# Substitutions in a minibinder against a Rhodobacterales glutathione peroxidase

Target, glutathione peroxidase from Rhodobacterales: MKLKLMAAAVLTGFGAFAAPAARATEAAAPSFTFASIEGGVIDTAAYRGHPVLVVNTASLCGFTPQLEGLQALHKAWGPKGLIVLAVPSDDFKQELESGKEVSEFCTLTYGLTVPMTDITPVLGEGAHPFFKWLKETQGFVPRWNFNKVLLDGEGRVVATWGSMTKPESSAIRAAFEPLLPGA

Starting binder: DEDFLAEEDRELMYQVAVAYQREGPYAAYGLLMRLIRENGYSEKYGLKNEADIEDLFERIMHVFVNELRRRQQ

Co-folded model of the target and the binder:
Amino acid sequence: MKLKLMAAAVLTGFGAFAAPAARATEAAAPSFTFASIEGGVIDTAAYRGHPVLVVNTASLCGFTPQLEGLQALHKAWGPKGLIVLAVPSDDFKQELESGKEVSEFCTLTYGLTVPMTDITPVLGEGAHPFFKWLKETQGFVPRWNFNKVLLDGEGRVVATWGSMTKPESSAIRAAFEPLLPGA
Amino acid sequence: DEDFLAEEDRELMYQVAVAYQREGPYAAYGLLMRLIRENGYSEKYGLKNEADIEDLFERIMHVFVNELRRRQQ
């Protein structure tokens, strides 16, 4: 018998005595500015008090139908305080050539009315400061289009999801619903 | 980067990207799940949970989907 069962007893007792250590996870969360696809600036400081679902998007991707789900979240939960921010990127080579084309496509095909940045780099040394911050603080880098990042009302990262998780999934709803203002 | 793949597995992973292009991302994910089961990839690639499998899937897409488009040009 190679199984040292006394290790289980030690872990049980030690677990009871392992008082929670203070967490240094509550750094002041910065705000970020993006160029808006409509011109002007999107500043995440304006989103304080609201959960923000940030999604890197593309117009020509197999996951692009998820834009419909982003719009559905915006319509259903926007009045209750959810912010959905779309960040188009060509870093995976599946975007249109200009912000104007992206805006027209998203509006005409999906009726999209979520806040949307101009085409933004999300990978590497040229990545937007928000994505550099995600890498530095969370070890998170988008691996493909339609990765999702949920921020709380103070701009802290709460959760991330990959492309396979649809925007309207119960996992995403369960994560943001407790963060809504007045919740 | 392709360094995560054993050379002998590349053709099967390329077939996942073909399924993505032809049938869409959910069918391609279903194919990947089947290949993992049939070839013992959970053990070979250290896939411990659904998040690991989703990460592998996205890495396959990143490596092969744009290659497919280039080959069809």
């Amino acid at each position: 018998m190679k199984l040292k069962l006394m290790a289980a007893a030690v872990l049980t007792g030690f677990g009871a005595f392992a008082a929670p250590a203070a967490r240094a996870t509550e750094a002041a969360a910065p705000s970020f500015t993006f160029a808006s696809i409509e011109g002007g600036v999107i500043d995440t400081a304006a989103y304080r008090g609201h959960p923000v679902l940030v999604v890197n998007t593309a117009s020509l991707c197999g996951f692009t139908p998820q834009l419909e789900g982003l719009q559905a979240l915006h319509k259903a939960w926007g009045p209750k305080g959810l912010i959905v921010l779309a960040v188009p990127s060509d870093d995976f080579k599946q975007e249109l050539e200009s912000g104007k084309e992206v805006s027209e496509f998203c509006t005409l095909t999906y009726g999209l009315t979520v806040p949307m940045t101009d085409i933004t780099p999300v990978l590497g040394e040229g990545a937007h400061p928000f994505f550099k911050w995600l890498k530095e603080t969370q070890g998170f880098v988008p691996r493909w289009n339609f990765n999702k990042v949920l921020l709380d009302g103070e701009g802290r990262v709460v959760a991330t999801w990959g492309s396979m998780t649809k925007p309207e999934s119960s996992a995403i709803r369960a994560a943001f619903e407790p963060l809504l203002p007045g919740a | 980067d392709e360094d995560f793949l054993a050379e002998e597995d590349r053709e099967l992973m390329y077939q996942v990207a073909v399924a993505y292009q032809r049938e869409g991302p959910y069918a391609a994910y279903g194919l990947l799940m089947r290949l993992i089961r049939e070839n013992g990839y959970s053990e070979k690639y250290g896939l411990k949970n659904e998040a690991d499998i989703e990460d592998l899937f996205e890495r396959i897409m990143h490596v092969f989907v744009n290659e497919l488009r280039r080959r069809q040009q």

All structures here were computed, and every effect on binding is a prediction drawn from them, not a measurement.

## 1. E58Q

Binder Glu58, on helix 4, lay against target Arg143 and Trp144 and hydrogen-bonded to Asn147 and Ser163, including the serine's backbone. Changing it to glutamine was predicted to be severely damaging, and the starting design remained the parent.

The variant could not be placed reliably on the target. Glutamine keeps the size of glutamate but loses the charge and turns an acceptor into a donor, so this polar site probably needed a carboxylate.

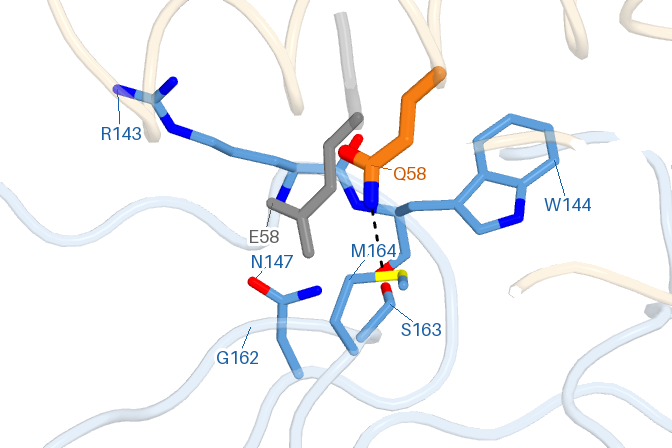
E58Q, with the old side chain in gray, the new one in orange and target residues, including Arg143, Trp144, Asn147 and Ser163, in blue. In every panel, a dashed line is a polar contact in that particular model; the text counts only contacts that most of the models share.

## 2. D55V

Asp55, on binder helix 4, touched target Arg143 and formed a salt bridge with it. Valine was predicted to be advantageous, and this variant became the parent.

Val55 still rested on Arg143, and binder Tyr20 gained packing against target Trp144. The salt bridge was apparently dispensable, perhaps because a small hydrophobic group suited the aliphatic stretch of the arginine.

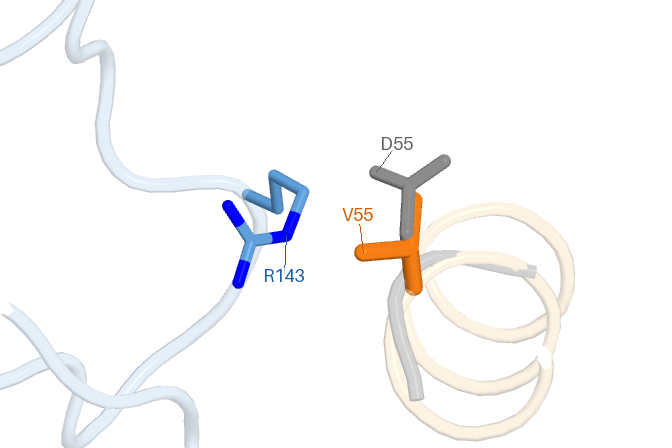
D55V beside target Arg143.

## 3. R69H

Binder Arg69, late in helix 4, leaned on target Lys93 and hydrogen-bonded to its backbone. Histidine was predicted to be tolerated, with no real change, and was not carried forward.

His69 had no lasting contact with the target, which suggested that the arginine's interactions contributed little.

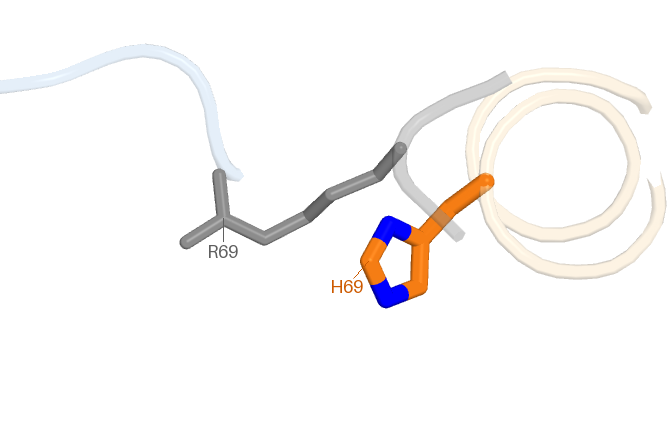
R69H, with the old binder laid onto the new pose and no target residue near enough to draw.

## 4. F64Y

Phe64, on binder helix 4, made no consistent contact with the target. The prediction for tyrosine was neutral, so the parent was kept.

Tyr64 did not engage the target either, although binder Asn66 regained a hydrogen bond to the backbone of target Phe92 that the starting design had made. The added hydroxyl presumably had no partner across the interface.

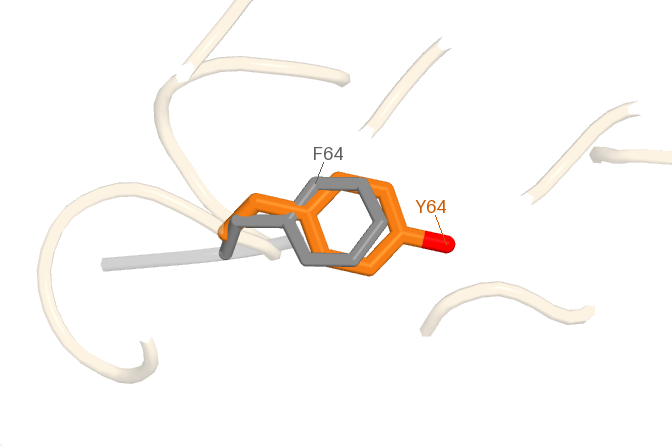
F64Y, with no target residue close enough to show.

## 5. P25V

On helix 2, binder Pro25 sat against target Gly62 and Phe63. Valine was predicted to be damaging, and proline stayed.

Val25 touched the same residues, but binder Tyr20 lost its contact with target Phe63. The branched side chain may have fitted less neatly than the compact proline ring and disturbed the packing nearby.

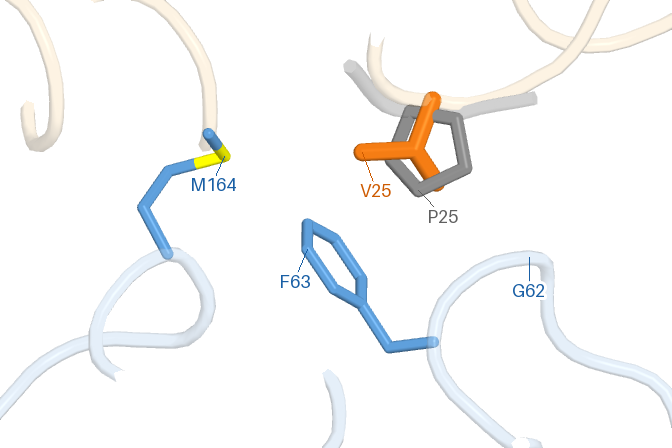
P25V with target Gly62, Phe63 and Met164.

## 6. P25M

Methionine next replaced binder Pro25 at its contact with target Gly62 and Phe63. This substitution was predicted to be strongly damaging and was discarded.

No dependable binding arrangement emerged. Taken with the valine result, this suggested a close fit beside the target glycine that suited a small, rigid ring and left little room for a long, flexible chain.

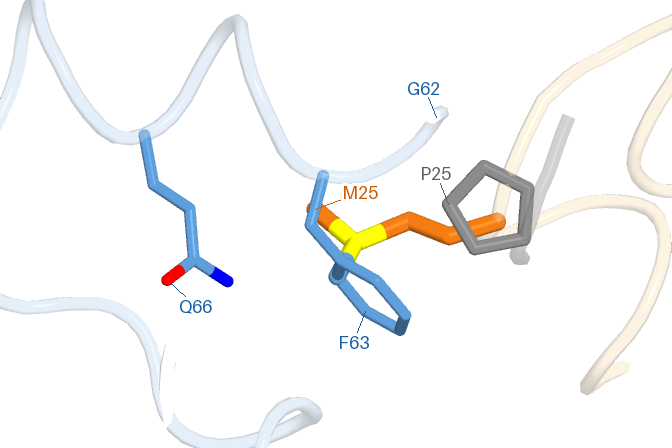
P25M with target Gly62, Phe63 and Gln66.

## 7. R69F

Phenylalanine took the place of binder Arg69, which had touched target Lys93 and bonded to its backbone. The variant was predicted to be tolerated, about level with the parent, and was not adopted.

Phe69 formed no stable contact. As with histidine, giving up the link to Lys93 seemed to cost little.

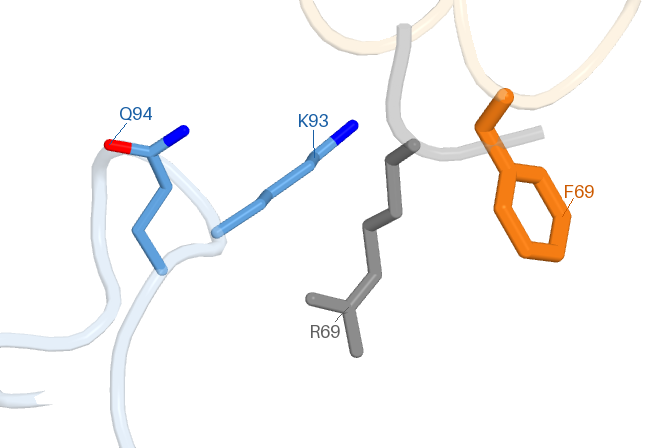
R69F near target Lys93 and Gln94.

## 8. F57E

Binder Phe57, on helix 4, packed against target Phe63 and Met164. Glutamate here was predicted to be highly damaging, and the parent stood.

The modeled complex was too uncertain to assign contacts. A likely cause was the loss of an aromatic ring from a hydrophobic patch, together with the cost of burying a charge there.

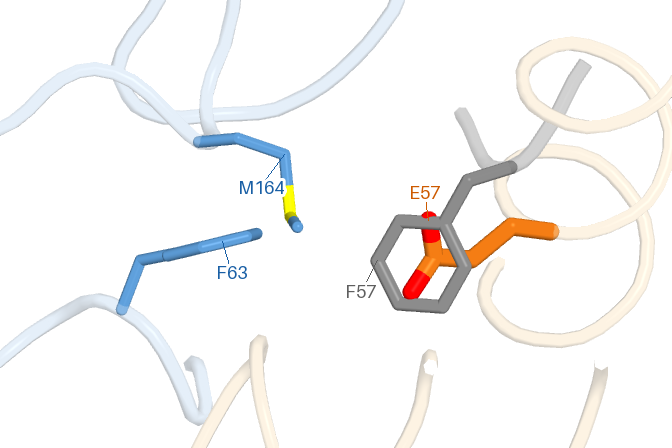
F57E with target Phe63 and Met164.

## 9. E54A+E58Q+H62Y

Three residues of binder helix 4 changed together. Glu54 had touched target Met164, and His62 had lain against target Phe92 and Trp144. Glu58 had its hydrogen bonds to target Asn147 and Ser163 and, in this parent, a salt bridge to Arg143. The combination was predicted to be severely damaging, and none of it was retained.

The binder found no convincing position. E58Q alone had done similar harm and could have accounted for the result, leaving the separate effects of E54A and H62Y unknown.

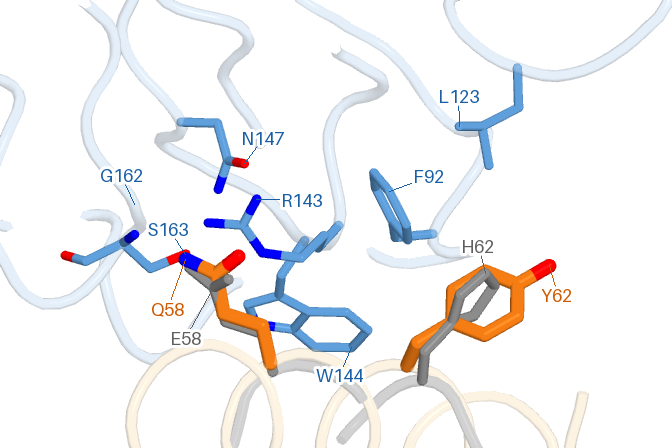
E58Q+H62Y from this variant, laid onto the parent's pose, with target residues including Phe92, Arg143, Trp144 and Ser163.

## 10. Y20D

Binder Tyr20, on helix 1, contacted target Gly62, Phe63 and Trp144, with hydrogen bonds to Trp144 and the Gly62 backbone. Aspartate was predicted to be advantageous, giving a new parent that carried Y20D+D55V.

Asp20 only grazed Gly62, so the contacts did not explain the gain. The tyrosine's many interactions had evidently not made it essential.

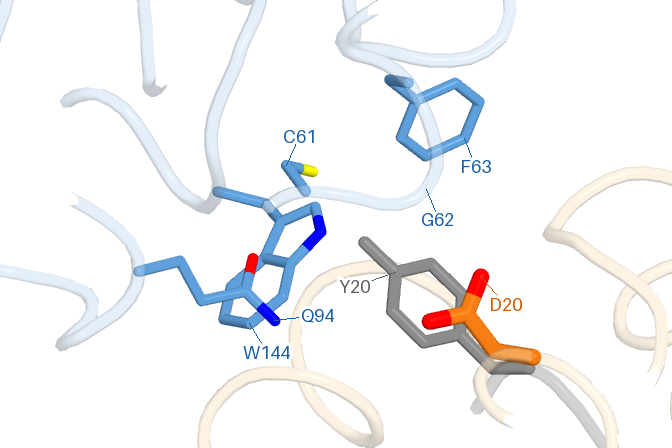
Y20D with target Cys61, Gly62, Phe63, Gln94 and Trp144.

## 11. V65T

Val65, on binder helix 4, met target Lys93, Gln94 and Trp144. With little predicted difference from the parent, threonine was tolerated but not kept.

Thr65 held only the Trp144 contact. Threonine is shaped much like valine, and that probably preserved the packing that mattered most.

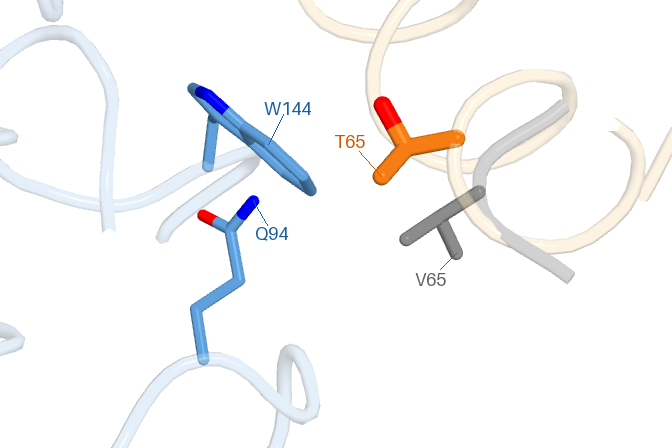
V65T near target Gln94 and Trp144, with the old binder laid onto the new pose.

## 12. E58V

In the parent, binder Glu58 packed against target Arg143, Trp144 and Ser163, paired its charge with Arg143 and hydrogen-bonded to Asn147 and Ser163. Valine was predicted to be very damaging and was rejected.

The variant had no trustworthy placement. A short, nonpolar side chain could supply none of those polar interactions, which likely explained the loss.

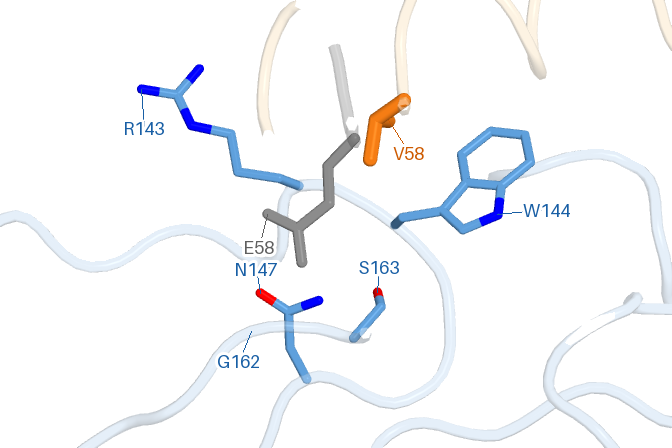
E58V with target Arg143, Trp144, Asn147, Gly162 and Ser163.

## 13. E58Q

Glutamine was tried again at binder Glu58, now in the Y20D+D55V parent, where the carboxylate linked target Arg143, Asn147 and Ser163. Once more it was predicted to be severely damaging, and glutamate remained.

The binding geometry was again unresolved. The gains made elsewhere had apparently not reduced the dependence on this charged group.

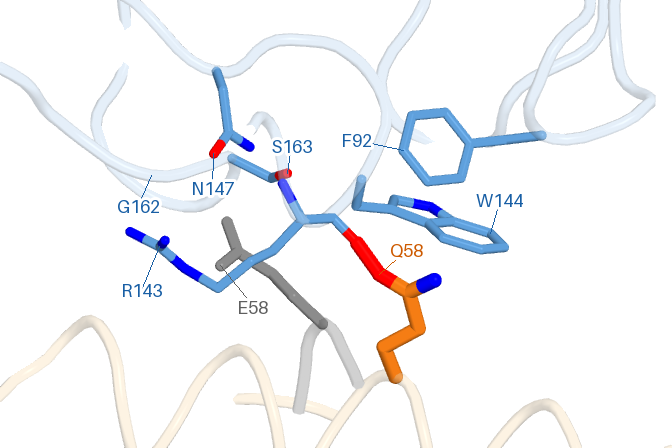
E58Q among target residues including Arg143, Trp144, Asn147 and Ser163.

## 14. E58R

Arginine reversed the charge of binder Glu58, the partner of target Arg143, Asn147 and Ser163. The predicted effect was strongly damaging, and the parent was unchanged.

The binder shifted, with Arg58 lying on target Phe92 and Trp144 and hydrogen-bonding to the Arg143 backbone. Binder Ala51 and Glu54 came against Arg143, the latter forming a salt bridge. Meanwhile, binder Glu54, Phe57 and His62 lost contact with target Met164, Phe63 and Phe92, respectively. The longer, positive side chain probably could not occupy the glutamate's site, and the new contacts did not compensate.

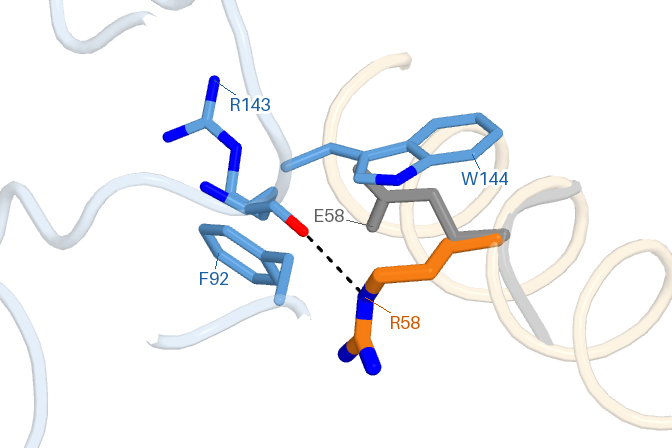
E58R with target Phe92, Arg143 and Trp144, the old binder overlaid on the new pose.

## 15. Y26N

Binder Tyr26, on helix 2, lay across target Phe63, Met164 and Lys166. Asparagine was predicted to be highly damaging, so tyrosine was retained.

Asn26 made only glancing contact with Met164. It was likely too short and polar to cover the largely nonpolar surface that the ring had spanned.

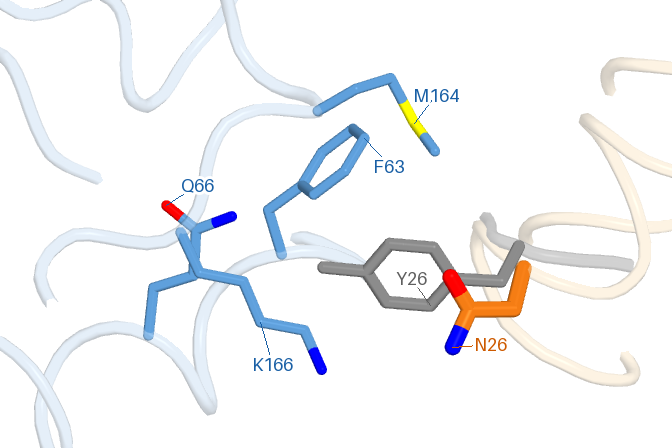
Y26N with target Phe63, Gln66, Met164 and Lys166.

## 16. A17G+Y29F+R69H

Binder Ala17, on helix 1, had no persistent target contact. Tyr29, on helix 2, touched target Met164, and Arg69, on helix 4, hydrogen-bonded to the backbone of target Lys93. Together the substitutions were predicted to be advantageous, and all three were carried forward.

Gly17 stayed out of the interface, Phe29 kept the Met164 contact, and His69 packed against Lys93 without the hydrogen bond. A less polar ring may have suited the methionine, but no single substitution could be credited. R69H alone had been neutral in an earlier parent, and the other two were never tried separately.

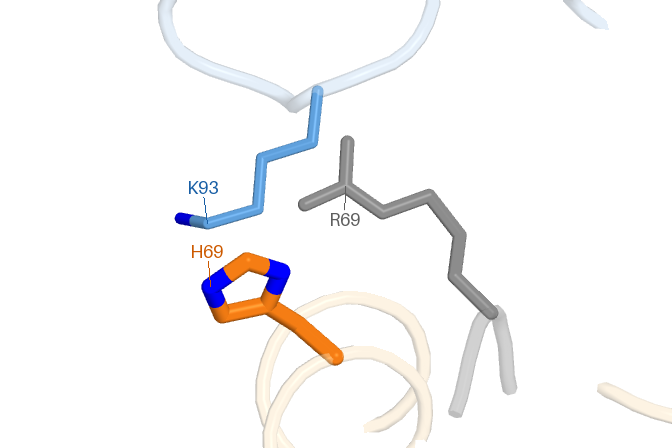
R69H from this variant beside target Lys93, with the old binder laid onto the new pose.

## The final design and what the predictions favor

The best design was A17G+Y20D+Y29F+D55V+R69H, predicted to be far better than the start, with a confidently modeled interface.

Final binder: DEDFLAEEDRELMYQVGVADQREGPYAAFGLLMRLIRENGYSEKYGLKNEADIEVLFERIMHVFVNELHRRQQ

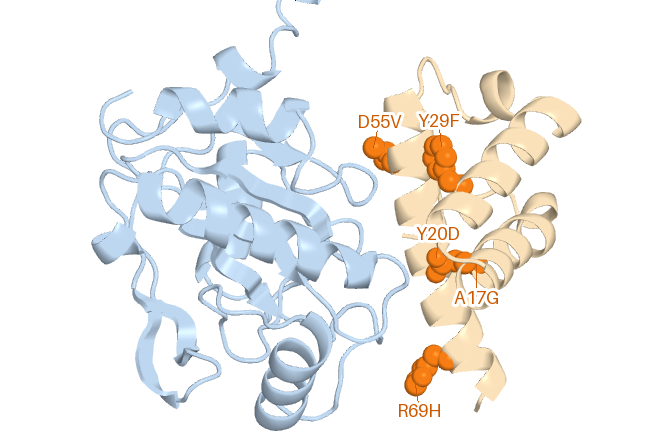
The whole final complex, with the target in pale blue, the binder in pale orange and side chains that differ from the start as orange spheres.

The predictions favor a glutamate at binder position 58, where it can join target Arg143, Asn147 and Ser163 beside Trp144. They also favor aromatic cover for target Phe63 and Met164, supplied by binder Tyr26 and Phe57, with Phe29 adding a ring against Met164 and a compact Pro25 fitting against Gly62 and Phe63. Binder Met61, His62 and Val65 lined target Trp144, although only position 65 was tested alone, and it also accepted threonine.

Elsewhere, more contacts did not always mean better predicted binding. Valine was preferred to a salt-bridging aspartate at binder position 55, and aspartate to a well-connected tyrosine at 20, while positions 64 and 69 were indifferent to the single substitutions tried. The changes to avoid, on these predictions, are removing or reversing the charge at 58, trading the rings at 26 or 57 for smaller polar or charged side chains, and replacing Pro25 with a branched or longer residue.